A phenylalanine on one helix of the target, flanked by an arginine and a glutamate from the same helix, marks the site considered here. The target is an acyl carrier protein from Actinomycetes, possibly one domain of a larger chain, and the binder is a nanobody. All structures and outcomes are computed rather than measured. Numbering runs sequentially along each chain and follows no antibody scheme.

Target: MASIPQLGALEIAPLARDAWTEVLGHDRFTDQDFFFSVGGNSLAAIRLMRLLGGQLGVRLPVRMLFEQQSVELLAETAAAHLRELAVEDGAEPSQVQEEQAR

Starting nanobody: EVQLVESGGGLVQPGGSLRLSCAASGFTHDILLMAWFRQAPGKEREFVAESVTGDYIDYGASVVGRFTMSRDDSKNTVYLQMNSLRAEDTAVYYCAAYVLLSPDPITIYWGQGTLVTVSS

Backbone model:
Amino acid sequence: MASIPQLGALEIAPLARDAWTEVLGHDRFTDQDFFFSVGGNSLAAIRLMRLLGGQLGVRLPVRMLFEQQSVELLAETAAAHLRELAVEDGAEPSQVQEEQAR
Amino acid sequence: EVQLVESGGGLVQPGGSLRLSCAASGFTHDILLMAWFRQAPGKEREFVAESVTGDYIDYGASVVGRFTMSRDDSKNTVYLQMNSLRAEDTAVYYCAAYVLLSPDPITIYWGQGTLVTVSS
């Protein structure tokens, strides 16, 4: 029936900002502020990623917010995540750059 | 001194089970998220499982239904019960701890890894 819609970072950012507002209970932040610096905590992070994932029709791992802490970065990473899921549905190999944290 | 120490790796037959442990010590800030990753020879590091304070646990698609993560907060230790092991599960398994040191960003600490070999 329908193909999986490809949302980019520009379309996801307002959804992420609204989700932040809901789980934080306030809107005093910019797209560059870090979630844990404006009142976020681990429980709020779980609620946020469930809410945003539901709006996007996918599961979003909670570590994504821990690694991409601002609305702007989260939206970019969520958009990339959606593109990866679309490629896997098409059975195409993907090139992924892994973080080398130590 | 901050340490993550994995243990429990070894050689196991296909279909077998192993239980990994990761003990965290020396952390002066709360660990917000603990995770298991693995890296097979010649492959990129792959997410396996994550746990956040409370009852949240999530898994990578390749291991869901076979692996179970758990935690003992009194010991700052997480576990990975690996069942129905397959050759493709052969990898070095790493524990990671995500910590907010202040002010930003989140800092990720990694263990040295424990080798799991599934030999047919």

The phenylalanine is target F66, and its neighbours are R63 and E67. In the starting design, which is the first baseline, binder L32, L33 and Y98 gather around it. CDR2 faces target I46, R59, V62 and R63, while CDR3 reaches target F34, F36 and S37.

In terms of binding the target, L32M with L33N and Y98N is predicted to make the binder far inferior to the baseline. The CDR1 leucines originally cover target F36, R63 and F66, and Y98 in CDR3 lies against F66 while hydrogen bonding to E67. The variant cannot be placed reliably. Small polar asparagines probably cover F66 poorly, although the mutations cannot be judged separately.

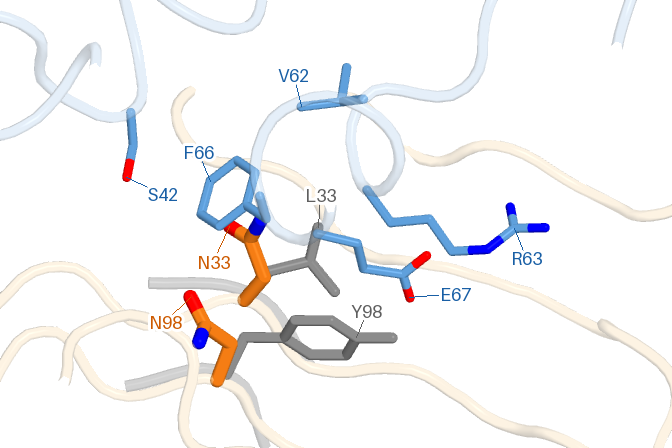
Y98N and L33N laid onto the earlier pose near target R63, F66 and E67, with old side chains gray, new ones orange and target residues blue. The close-ups each come from a single predicted structure, whose polar contacts are dashed; only those that persist from model to model count as bonds in the text.

In the presence of D58Y and D104N, predicted binding appears essentially unaffected. In CDR2, position 58 gives up a salt bridge to target R59 and, in a shifted pose, lays a ring against R59, L60 and P61, perhaps an even trade. In CDR3, N104 keeps the aspartate's contact with target F34 and its hydrogen bond to S37. The baseline stands.

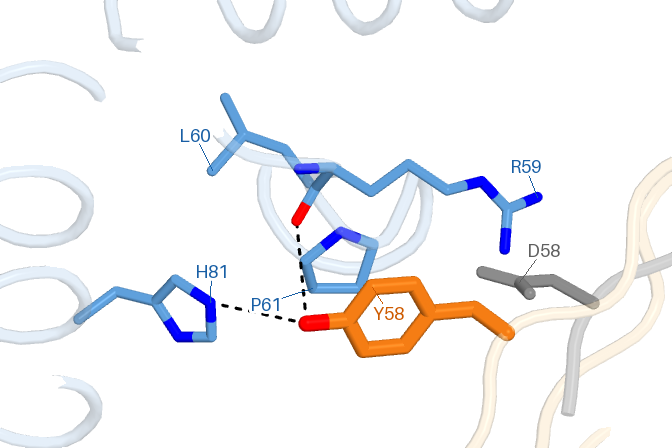
D58Y with target R59, L60, P61 and H81.

With L33I, Y56G and I108L, affinity is expected to fall sharply. I33 still meets target F66 but exchanges R63 for V62. Glycine strips away the CDR2 ring that covered target I46 and V62, and position 108 makes no steady contact either way. The pose shifts, the binder's leucines leave target F36, and binder E50 loses its salt bridge to R63. Lost nonpolar cover is a plausible cause.

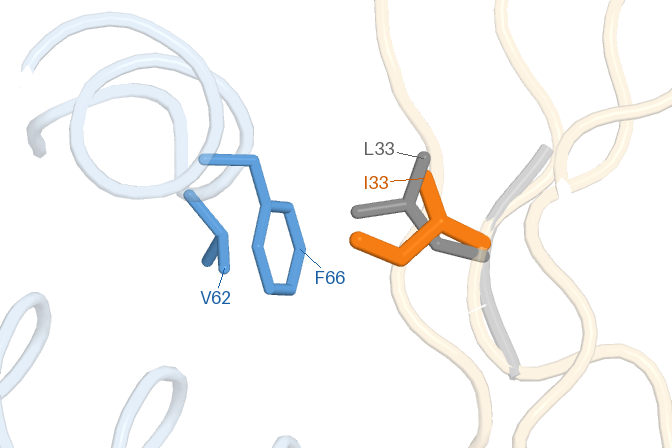
L33I with target V62 and F66, the old binder laid onto the new pose.

Modelled engagement of the target intensifies in the L32E, I57Q and D58Y variant, which becomes the baseline. E32 leaves target F36 but stays on F66 and gains a hydrogen bond to S42. Position 57, previously without a steady contact, bonds through its backbone to target R59. Y58 replaces the salt bridge with a hydrogen bond to the R59 backbone and a ring resting on R59, L60 and P61. Since D58Y brought no gain alongside D104N, the benefit may lie in the other mutations or in the combination.

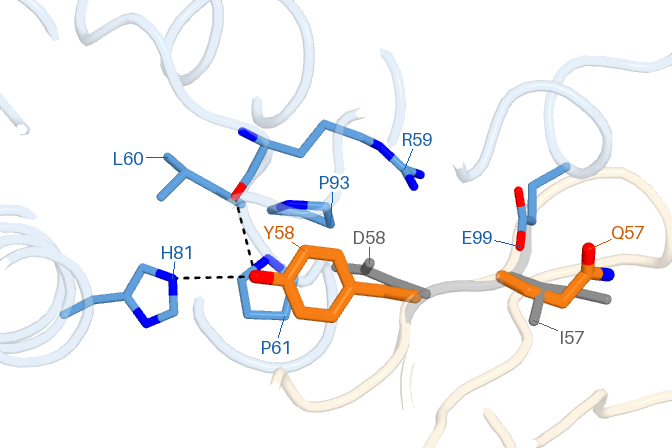
D58Y and I57Q with target R59, L60, P61 and H81, the old binder laid onto the new pose.

For Y58R with L100V, computed affinity is greatly diminished versus the new baseline. The binder adopts another pose: position 58 moves from the target's R59–P61 loop to F36, and position 100, in CDR3, moves from F36 to target R50. An arginine may be unwelcome opposite the positive charges of target R59 and R63.

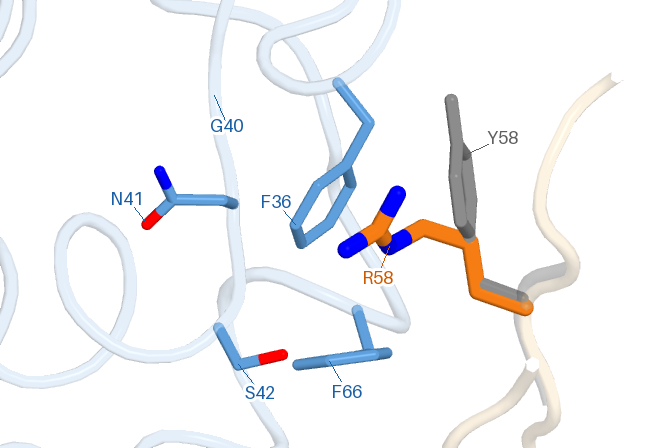
Y58R with target F36, S42 and F66, the old binder laid onto the new pose.

In the Y58N and P105D variant, the binder's predicted hold is much weaker, and no dependable pose emerges. Asparagine cannot offer the broad face that Y58 presents to target R59, L60 and P61, while P105D adds a charge to CDR3 where proline only grazed target Q69. The starting design bound in the model with a small aspartate at 58, so loss of the ring may not be the whole explanation.

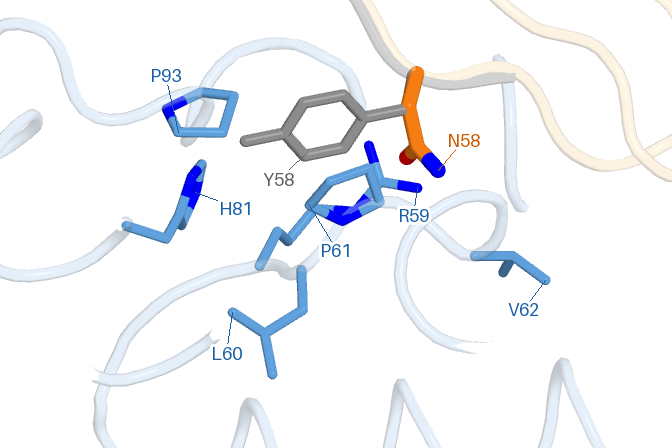
Y58N laid onto the earlier pose near target R59, L60 and P61.

As far as binding goes, T53S with Y58R and I106R presumably leaves the binder far below the baseline. Again no pose is convincing. T53 in CDR2 only brushed target I46, but Y58 covered the R59 loop and I106 in CDR3 lay on F66. One arginine would thus approach like charges and the other a hydrophobic ring, and either could be costly.

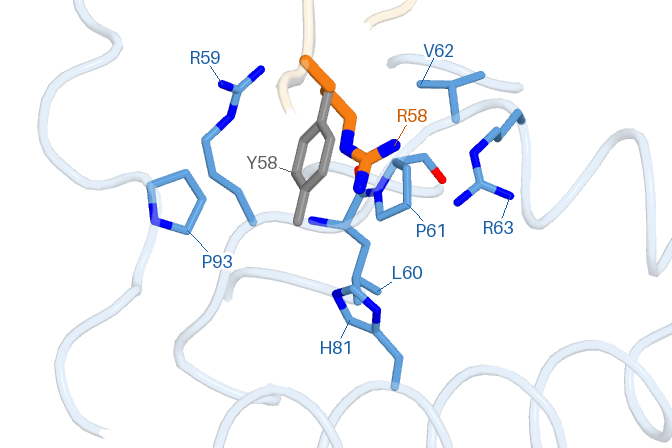
Y58R laid onto the earlier pose near target R59, P61 and R63.

With D55S, L100V and D104N present, modelled binding appears unchanged, and the baseline is kept. Position 55 in CDR2 remains at the margin, V100 meets target F36 as leucine did, and N104 preserves the hydrogen bond to S37. Neither aspartate's charge seems necessary. Tolerance of L100V here also points to Y58R as the likelier problem in their earlier pairing.

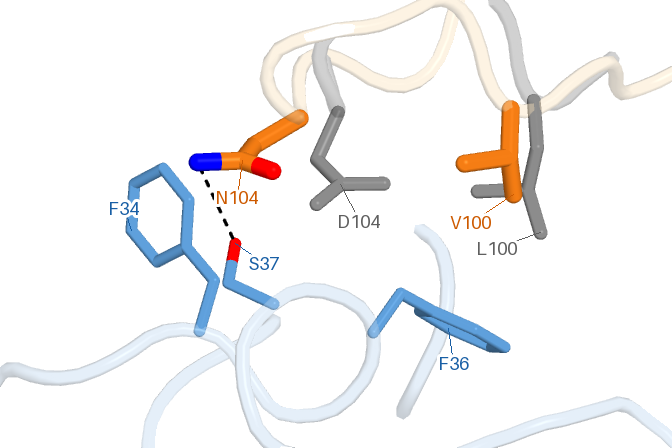
D104N and L100V with target F34, F36 and S37.

In the event of L33R alone, affinity will probably drop steeply. The leucine sits against target V62, R63 and F66. Arginine still touches F66 and hydrogen bonds to S42, but only with the binder docked differently. A long, charged side chain apparently does not fit this largely nonpolar spot beside R63. The poor results of the variants carrying asparagine and isoleucine are consistent with a need for leucine's shape as well as its hydrophobicity.

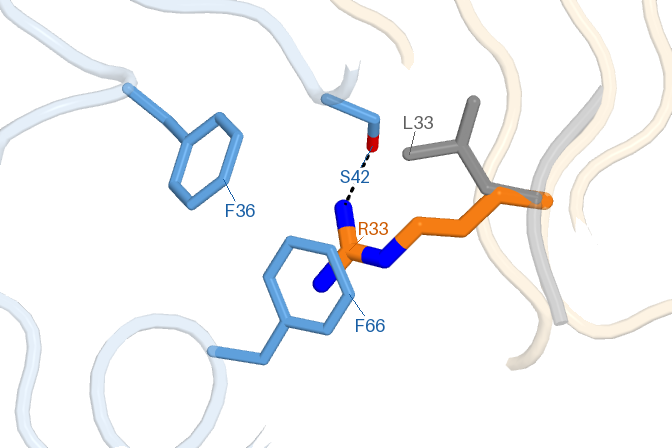
L33R with target F36, S42 and F66, the old binder laid onto the new pose.

Predicted engagement by the E32T, V52T and D55E variant persists at about the baseline level. T32 reproduces the hydrogen bond to target S42 and the contact with F66, suggesting that a hydroxyl can stand in for the carboxylate. T52, shaped like valine, stays on target I46 and V62, and E55 makes no lasting contact. Binder Y56 moves off I46 toward target R50, R59 and L60, and Y58 loses its backbone bond. The mutations are not kept.

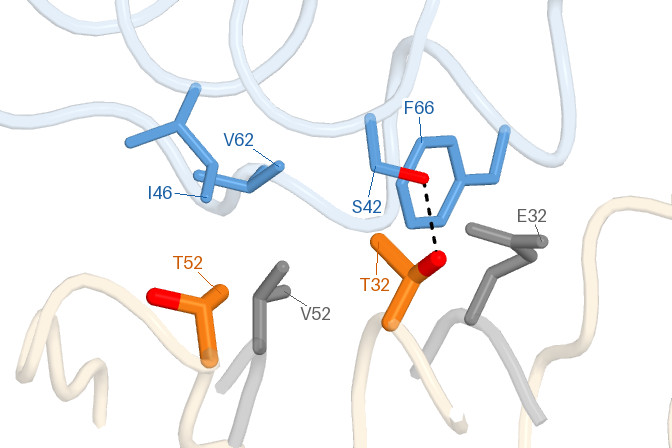
E32T and V52T with target S42, I46, V62 and F66.

For V52I, L100I and I106Y together, computed affinity is retained, leaving the baseline in place. I52 keeps target I46 and V62, I100 reaches F66 in addition to F36, and Y106 extends from F66 to E67. Binder P105 gains contacts with target F34 and Q69, while D104 loses its bond to S37. These positions seem to accept several hydrophobic shapes without rewarding the added contact.

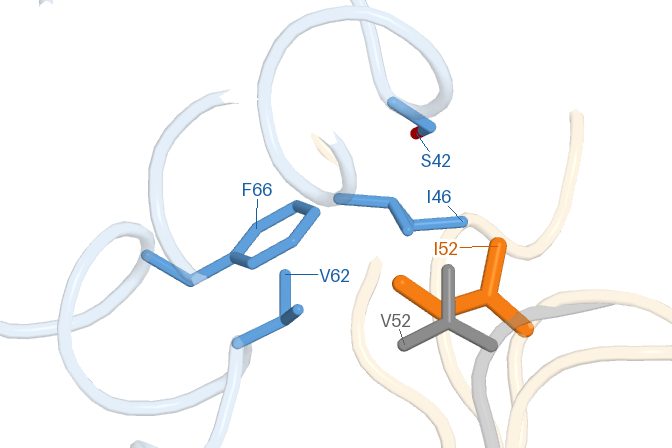
V52I with target S42, I46, V62 and F66.

In the G54E variant, the binder's hold on the target is predicted to be stronger, and the mutation is carried into the baseline. Neither glycine nor glutamate at this CDR2 position touches the target steadily, so contacts do not explain the gain. A less flexible loop or distant attraction to the target's arginines is possible, but speculative.

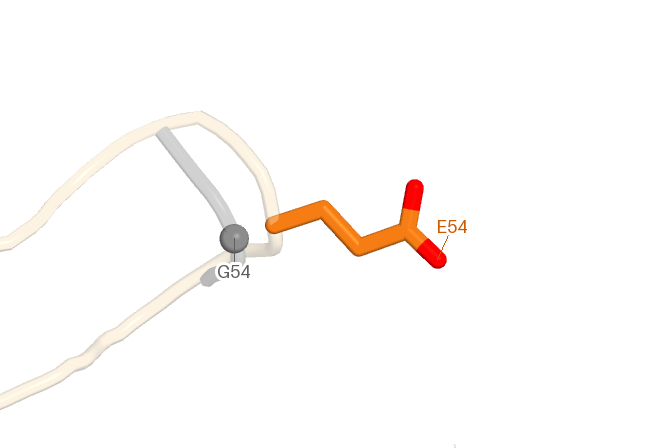
G54E, with no target residue close enough to be drawn.

In terms of binding, E32Q with E50S and Y56V is expected to make the binder far inferior to this baseline. E32Q removes the charge near target S42. Binder E50, in CDR2, bonds to the backbone of target V62 and R63 and pairs with the R63 side chain, while Y56 covers I46 and V62 and also bonds to the V62 backbone. The variant finds no credible pose, plausibly because serine and valine are too short to maintain this network.

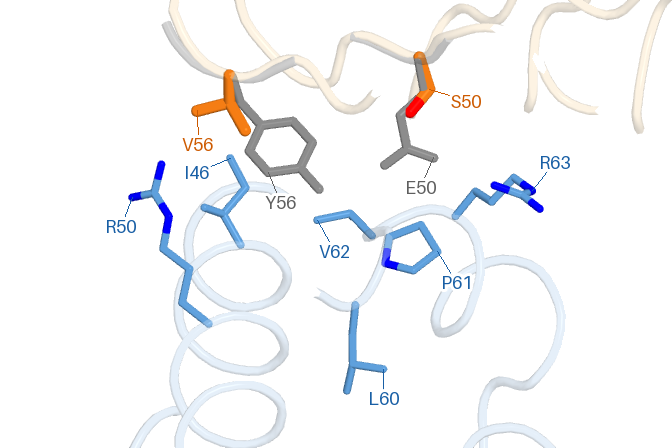
E50S and Y56V laid onto the earlier pose near target I46, P61, V62 and R63.

In the presence of E32Y and E50W, predicted binding appears severely diminished, again without a trustworthy pose. A bulky ring replaces the glutamate beside target S42 and F66. Tryptophan at binder position 50 cannot accept hydrogen bonds from the V62–R63 backbone or balance the arginine's charge. Both variants lacking E50 fare badly, which suggests a need for it, although neither isolates it.

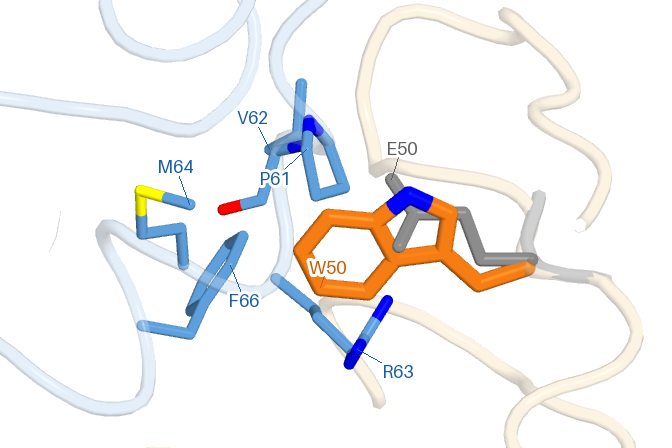
E50W laid onto the earlier pose near target P61, V62, R63 and F66.

With Y59H, Y98R and D104L, affinity will probably decrease greatly. Binder position 59 stays clear of the target. R98 keeps target F66 and turns the hydrogen bond to E67 into a salt bridge, but it leaves R63, and binder E50 loses its own salt bridge there. L104 still touches target F34 but cannot bond to S37. The new charge pair apparently fails to make up for these losses.

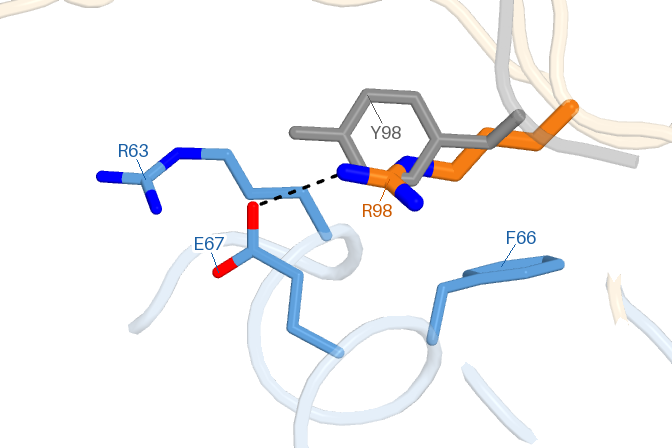
Y98R with target R63, F66 and E67.

Modelled engagement by the P105L and I106V variant intensifies, and both mutations are kept. L105 has no steady contact where proline skimmed target Q69. V106 remains on F66 and now meets Q69, while binder P103 settles against target S37. Removing a proline and trimming its neighbour may let CDR3 seat better, but the contributions are not separated.

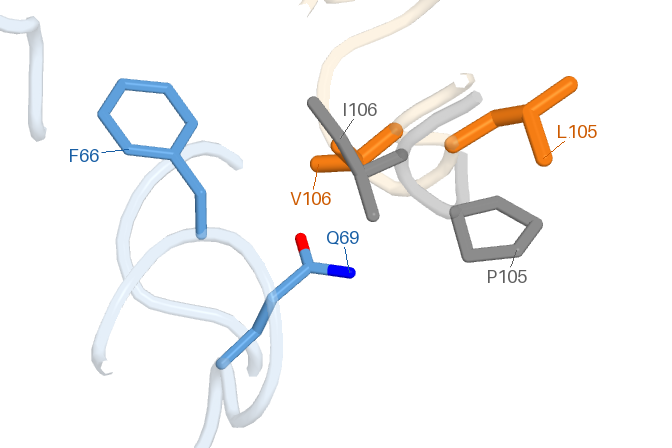
I106V and P105L with target F66 and Q69.

This variant is the best overall. It carries L32E, G54E, I57Q, D58Y, P105L and I106V, has a confidently modelled interface, and is predicted to bind far better than the starting design.

Final nanobody: EVQLVESGGGLVQPGGSLRLSCAASGFTHDIELMAWFRQAPGKEREFVAESVTEDYQYYGASVVGRFTMSRDDSKNTVYLQMNSLRAEDTAVYYCAAYVLLSPDLVTIYWGQGTLVTVSS

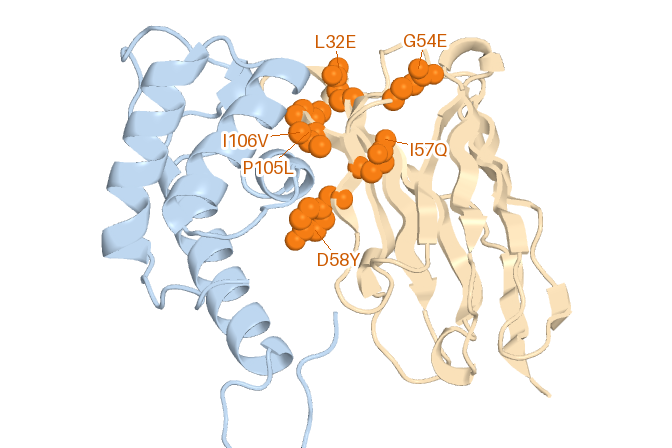
The final complex, with the target pale blue, the binder pale orange and side chains that differ from the start as orange spheres.

The predictions favor a binder that surrounds target F66 and the adjacent V62 and R63 with mostly nonpolar side chains, notably leucine at 33 and a tyrosine at 98 that also bonds to E67. They favor glutamate at binder position 50, whose backbone hydrogen bonds persist in the final model even without the salt bridge. Tyrosine at 56 suits target I46 and V62, and tyrosine at 58, with glutamine at 57, suits the R59–P61 loop. Much of this evidence comes from combined mutations.

There is more freedom elsewhere. Binder position 32 takes glutamate or threonine, 52 a β-branched residue, 100 an aliphatic residue facing target F36, and 104 aspartate or asparagine. Glutamate at 54 and the L105–V106 pair are favored, though for less evident reasons. The predictions disfavor replacing E50, shrinking Y56 or Y98, and introducing arginine at 33, 58, 98 or 106, opposite a surface of exposed hydrophobic residues that already carries arginines of its own.